Researcher: The target is an MmcQ/YjbR family DNA-binding protein from Alphaproteobacteria: MTRDEFRTLALSFAGTTQAPHFDRTAFKAKRIFATLAADGRSANLLLTPEEQEFFSAVNPAGFRRLANKWGDQGWTCATLADVDAGLMRDVLAKAWHLASPSKPVRPRRK

The starting binder is this nanobody, numbered sequentially along its chain: DVQLQESGGGLVQAGGSLRLSCAASGSSSRPSFMGWWRQAPGKEREFVARILSSDSSYLADSVKGRFTISIDSAENTLALQMNRLKPEDTAVYYCFAFRGDTYWGQGTQVTVSS

Predicted structure:
Amino acid sequence: MTRDEFRTLALSFAGTTQAPHFDRTAFKAKRIFATLAADGRSANLLLTPEEQEFFSAVNPAGFRRLANKWGDQGWTCATLADVDAGLMRDVLAKAWHLASPSKPVRPRRK
Amino acid sequence: DVQLQESGGGLVQAGGSLRLSCAASGSSSRPSFMGWWRQAPGKEREFVARILSSDSSYLADSVKGRFTISIDSAENTLALQMNRLKPEDTAVYYCFAFRGDTYWGQGTQVTVSS
């Protein structure tokens, strides 16, 4: 997918805004769940360490762990050209969910 | 909300073939991808193969040229054709599907005797 397709997709999740973050563009719900590289070729995604291991194994061309402390916590680099739009939507939804506040599930009164 | 049921495991002689199937139910939309992992006794789990909704496949180096992965999208049925089986292919094979979350089957035993 292209840079513009990724930006549009990331912003489609409820409550998401974008802002500069060092040399990247950050996408934030309650906290940052994705960052887009300045060259538009890759994005870093907030995943669990288990999800990182899984996606890196099943699509090593598309996903790799960051070689830093953030990667040890599950942050994962996606190469935009090597991840199709349907898969990216699902992975971004997981990242957005991790960065979103839990909502009450208990109804109060009608 | 996706249930997966593997079938087709069993005992086979080295050099033989087996075909595993994985039926998906409880979903009206196609997963982003489906595939197989395996775990031999006393070993870490190992990726085997996956297929994307675009039918693009990827197989681990240890099974390339021997295994083929396919999906029948009309019936949401994943298949793994395993040819030229070796004793080191002995494992429990787990089907998985990814759609928002990862869903796993219960596993099917494959045993390759020499």

Modeller: Nothing here comes from an assay; all structures and effects on binding are a model's predictions.

Researcher: What happens with F to Y at position 33, in the binder's CDR1?

Modeller: The substitution is predicted to be neutral. F33 rests against the target's F54, F55, V58 and L87, a hydrophobic patch formed by helical residues. Tyrosine keeps V58 and L87 and adds a hydrogen bond to the target's N59, but gives up both phenylalanines, and the binder's W104 also loses contact with F54. The polar gain may roughly offset the lost packing. The starting design remains the reference, the best so far, on which the next variant is built and against which it is judged.

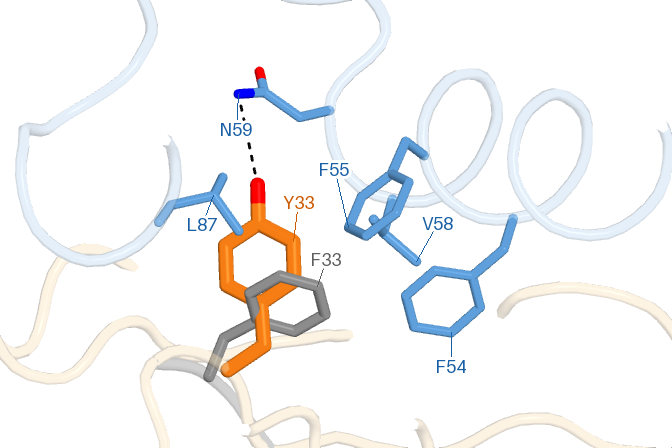
F to Y at position 33 beside target F54, F55, V58, N59 and L87, with the old side chain gray, the new one orange and target residues blue. Only one of the repeated predictions is pictured each time, with dashes for its possible hydrogen bonds; the text goes by what most predictions agree on, which may be fewer bonds.

Researcher: What about Y to N at position 58 in CDR2, together with D to N at position 101 in CDR3?

Modeller: That variant is predicted to bind far worse. In the reference, the binder's Y58 lies against P60 in a target loop, and its D101 forms a salt bridge with the target's K94. Asparagine offers neither a ring to cover proline nor a charge to pair with lysine. Either loss could matter, but the variant cannot be placed reliably on the target, so its contacts are unknown. Neither substitution is kept.

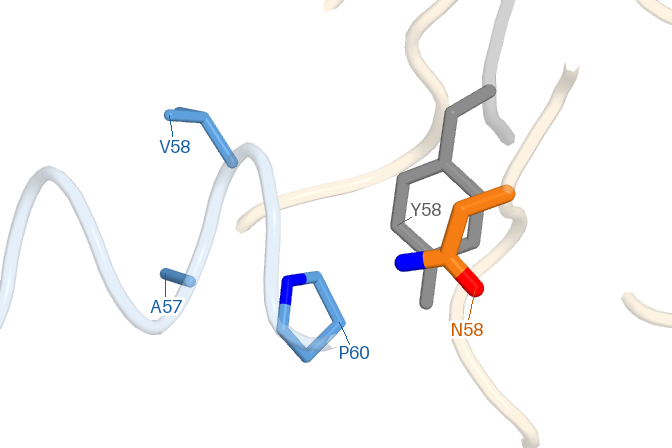
Y to N at binder position 58, with target A57, V58 and P60.

Researcher: How does F to P at position 98, in CDR3, fare?

Modeller: It is predicted to be strongly deleterious, so F98 stays. Its ring reaches the target's F55, L87, D90 and K94, while the proline variant has no dependable modelled arrangement. Proline removes a broad aromatic surface and restricts the backbone, so it plausibly costs both packing and loop shape.

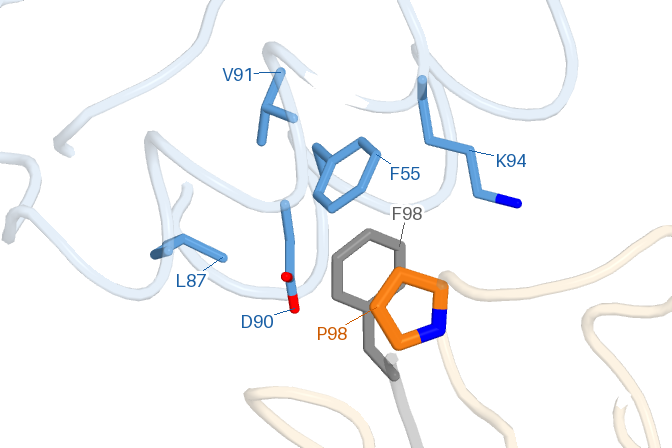
F to P at position 98, with target F55, L87, D90, V91 and K94.

Researcher: And F to Y at position 96, in the same loop?

Modeller: Worse binding is predicted, and the reference stands. The binder's F96 sits against the target's F54 and V58. Tyrosine adds only a hydroxyl, which may be costly to bury between nonpolar side chains. That is an inference from the old contacts, because the variant's position on the target is uncertain.

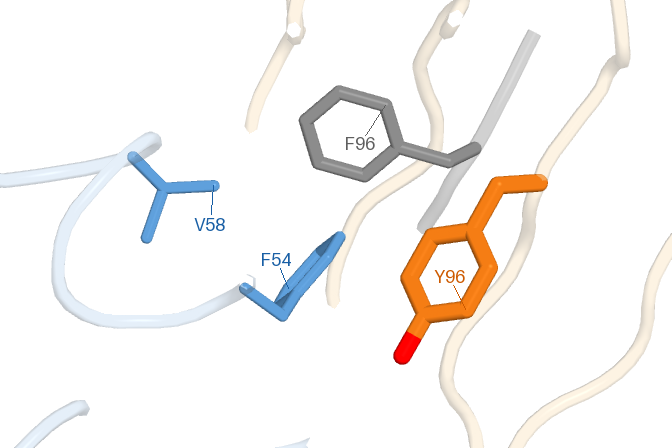
F to Y at position 96, with target F54 and V58.

Researcher: What does L to M at position 52, in CDR2, do?

Modeller: This substitution is predicted to be beneficial. Leucine only grazes the target's D84, and the same is true of methionine. The new side chain is unbranched and more flexible, but the contacts do not explain the gain. The variant with M52 becomes the reference.

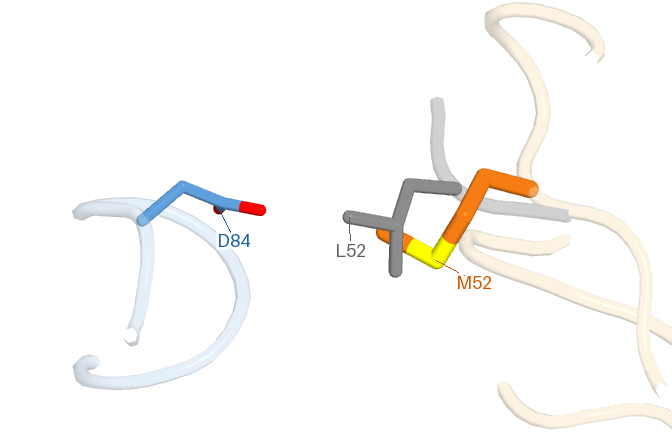
L to M at position 52, with target D84.

Researcher: On that background, what about D to S at position 101?

Modeller: The variant is predicted to bind worse. Aspartate's salt bridge to the target's K94 gives way to a marginal contact from the short, uncharged serine. The binder's framework residues W37 and W104 also lose their packing against the target's F54, so the cost may extend beyond the missing charge pair. D101 is retained.

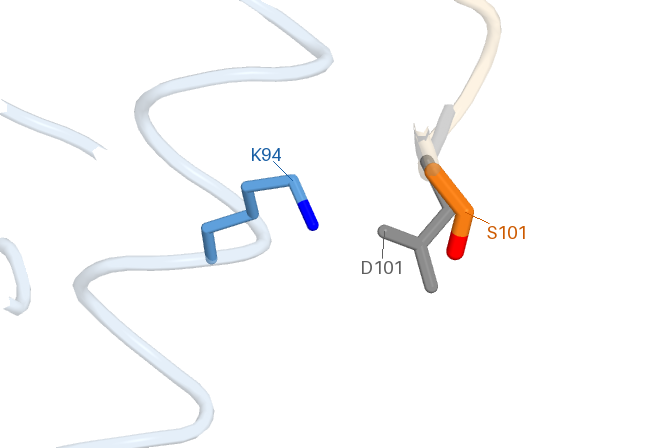
D to S at position 101, with target K94.

Researcher: Suppose R to K at position 50, in CDR2, comes with F to L at position 96.

Modeller: Together they are predicted to be strongly deleterious, and both are dropped. The binder's R50 leans on the target's V58 and hydrogen bonds to its backbone, while F96 covers the target's F54 and V58. No trustworthy complex emerges for the variant. Lysine keeps the charge without arginine's reach or flat hydrogen-bonding group, and leucine stays hydrophobic without a ring. The damage cannot be assigned to either alone.

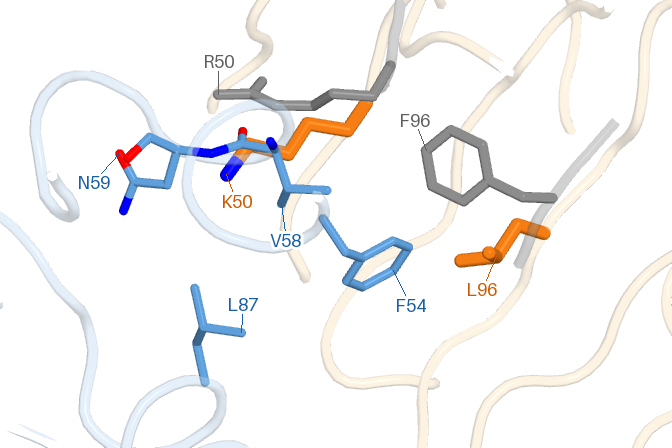
R to K at position 50 and F to L at position 96, with target F54, V58, N59 and L87.

Researcher: How about D to E at position 101?

Modeller: Predicted binding is essentially unchanged. Glutamate forms the salt bridge with the target's K94 just as aspartate does. Set beside serine, this suggests that the negative charge matters more than the exact length, perhaps because a flexible lysine can adjust to either acid. With no clear gain, the reference keeps D101.

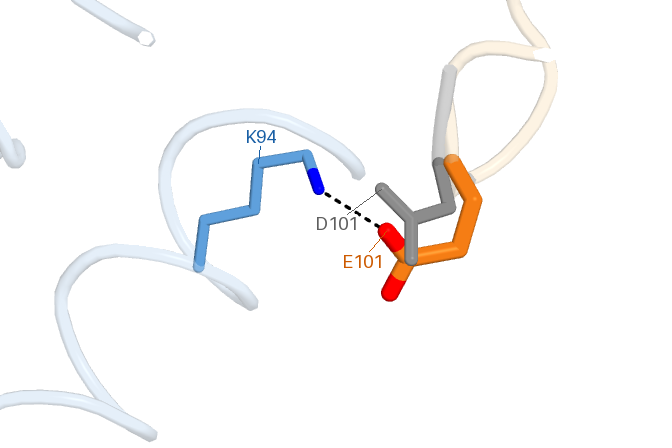
D to E at position 101, with target K94.

Researcher: What comes of S to T at position 28 in CDR1, plus T to I at position 102 in CDR3?

Modeller: This variant is predicted to bind better, and it becomes the reference, carrying T28 and I102 alongside M52. Binder position 28 has no consistent contact with the target as either residue. Position 102 meets the target's F54 before and after, but isoleucine trades threonine's hydroxyl for more hydrocarbon while keeping the branch near the backbone. That should suit an aromatic neighbour, although the paired substitutions leave the credit unresolved.

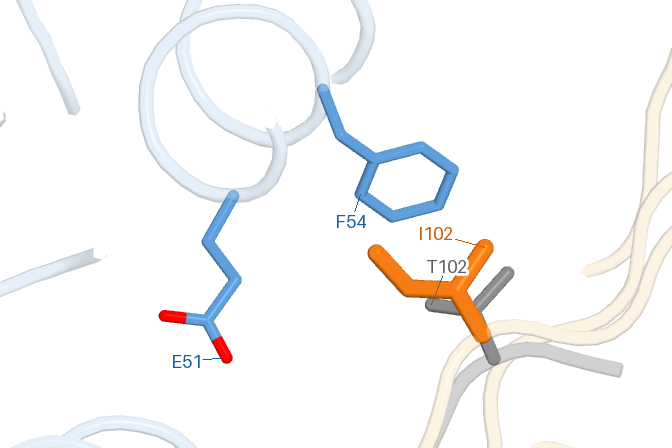
T to I at position 102, with target E51 and F54.

Researcher: What does D to N at position 101 do on its own?

Modeller: It is predicted to be deleterious, so aspartate stays. The salt bridge with the target's K94 becomes a hydrogen bond. Since asparagine is nearly the same size as aspartate, this points to charge as the useful property. The earlier pairing with N58 in the binder fares worse still, hinting that losing Y58 has its own cost, though the two variants have different references.

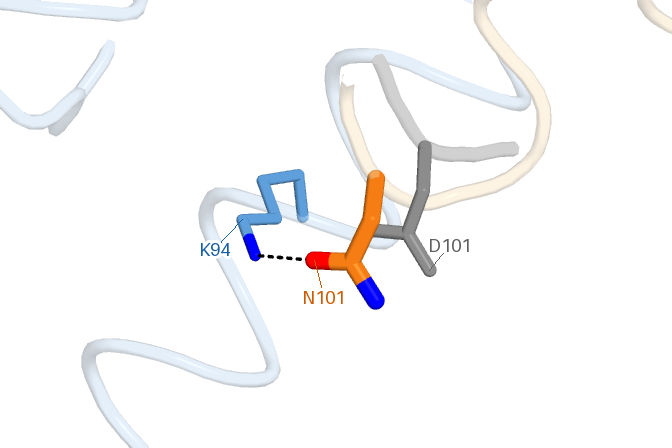
D to N at position 101, with target K94.

Researcher: And I to L at position 102?

Modeller: The leucine variant is predicted to bind worse, and I102 is kept. Both isomers contact the target's F54, so the contacts alone do not separate them. They are similarly hydrophobic but branch at different carbons, which suggests that isoleucine's shape fits the ring better or better supports the local backbone.

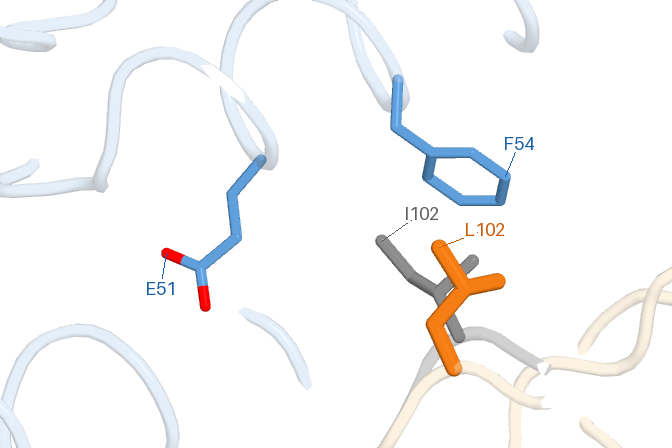
I to L at position 102, with target E51 and F54.

Researcher: How does F to Y at position 96 behave in the present reference?

Modeller: Here it is predicted to be strongly deleterious. This time the tyrosine can be placed, and it meets the target's F54 and V58 just as phenylalanine does. Keeping the same neighbours is evidently not enough. The hydroxyl has no modelled hydrogen bond to the target, so it may crowd the site or shed water without compensation. F96 remains.

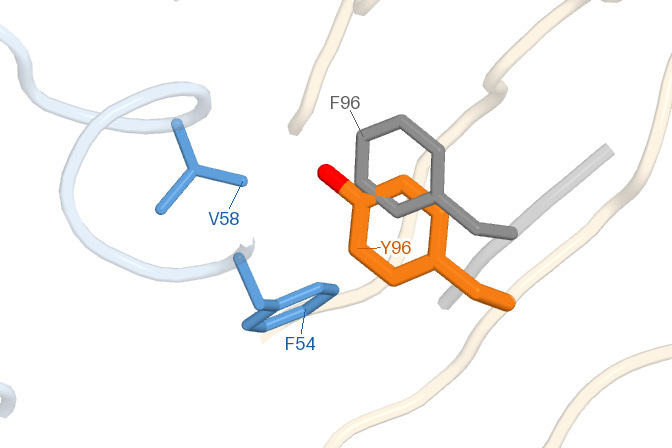
F to Y at position 96, with target F54 and V58.

Researcher: What about I to E at position 102?

Modeller: The prediction is for worse binding, leaving the reference as it is. Glutamate still lies against the target's F54, but it brings a carboxylate to a nonpolar ring where isoleucine offers only hydrocarbon. Taken with leucine, it suggests that this position responds to both polarity and shape.

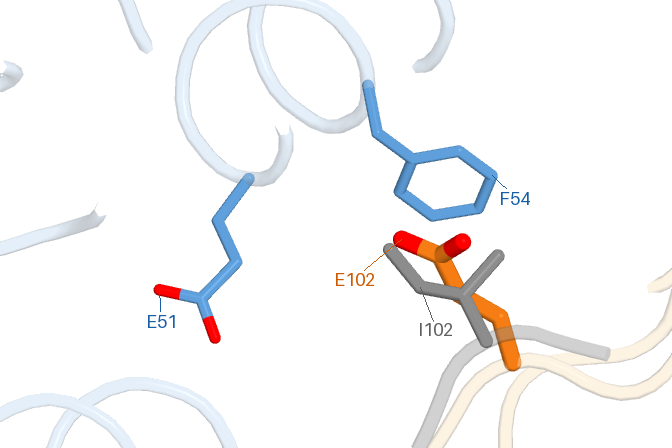
I to E at position 102, with target E51 and F54.

Researcher: What is the effect of S to H at position 32, in CDR1?

Modeller: It is predicted to be strongly beneficial. Serine hydrogen bonds to the target's D90 in the starting design, but only brushes it in the reference. Histidine makes that hydrogen bond and also settles against the target's G86, L87 and D90. Its ring probably fills space that serine cannot reach, helped by glycine's lack of a side chain. Next door, the binder's F33 gains contact with the target's N59 and loses F54. H32 joins the reference.

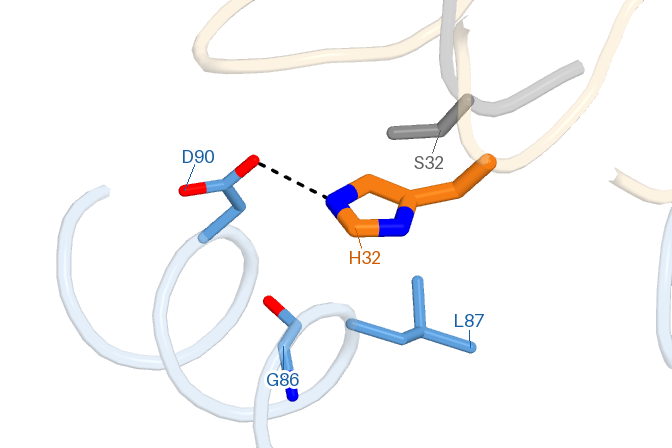
S to H at position 32, with target G86, L87 and D90.

Researcher: How do F to L at position 98 and R to K at position 99 fare together in CDR3?

Modeller: The variant is predicted to bind far worse and is set aside. In the reference, F98 spans the target's F54, F55, L87, D90, V91 and K94, whereas leucine retains only F55. The binder's H32 also loses its packing against target D90, and its F33 loses target F55. Position 99 merely skims D90 as either arginine or lysine. The missing ring is the likelier cause, in line with the proline result, but this variant does not isolate it.

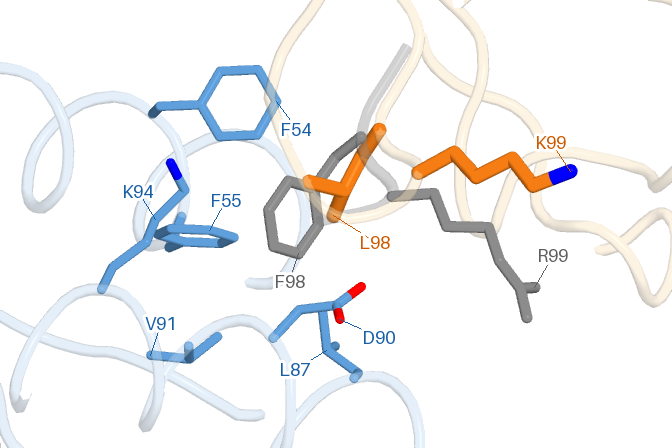
F to L at position 98 and R to K at position 99, with target F54, F55, L87, D90, V91 and K94.

Researcher: And F to W at position 96?

Modeller: Tryptophan is predicted to be strongly deleterious, so phenylalanine stays. Both rings contact the target's F54 and V58, and no lost contact accounts for the drop. Given the tyrosine results, and less directly the paired leucine variant, I infer a snug site that matches phenylalanine in size and polarity.

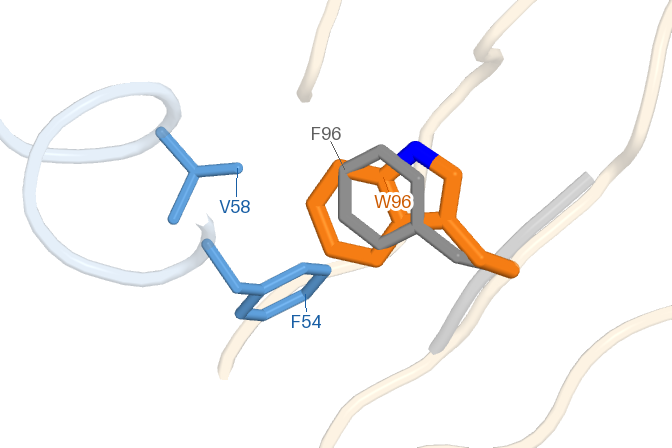
F to W at position 96, with target F54 and V58.

Researcher: Which design is best overall?

Modeller: It combines S to T at position 28, S to H at position 32, L to M at position 52 and T to I at position 102. It is predicted to bind far better than the start, with a confidently modelled interface. Its sequence is: DVQLQESGGGLVQAGGSLRLSCAASGSTSRPHFMGWWRQAPGKEREFVARIMSSDSSYLADSVKGRFTISIDSAENTLALQMNRLKPEDTAVYYCFAFRGDIYWGQGTQVTVSS

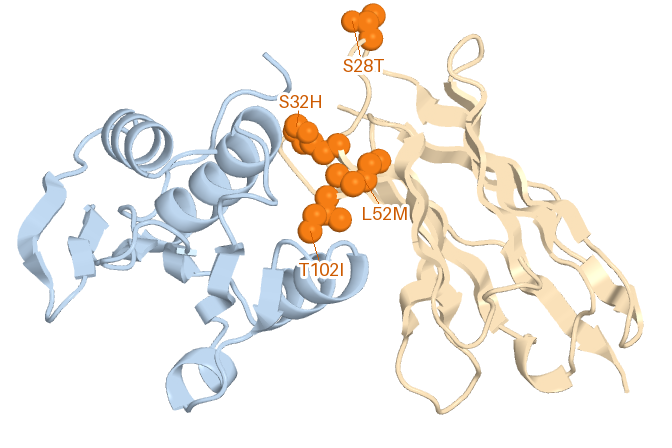
The final complex, with the target pale blue, the binder pale orange and side chains that differ from the start as orange spheres.

Researcher: What does this target want from a binder?

Modeller: The predictions favor close nonpolar cover over the target's F54, F55, V58 and L87. The binder supplies it through phenylalanines at 96 and 98, isoleucine at 102 and an aromatic ring at 33, where tyrosine is tolerated. Around that patch, they favor histidine at 32 against the target's D90, and either acid at 101 to pair with its K94. Methionine at 52 is preferred for no evident reason.

The binder's W37, F47, Y58 and W104 add packing, its R45 pairs with the target's E53, and its R50 hydrogen bonds to the backbone of target V58, though none of these is varied alone. The predictions argue against removing the charge at 101, placing leucine or glutamate at 102, losing the ring at 98, or enlarging the ring at 96, even by a hydroxyl.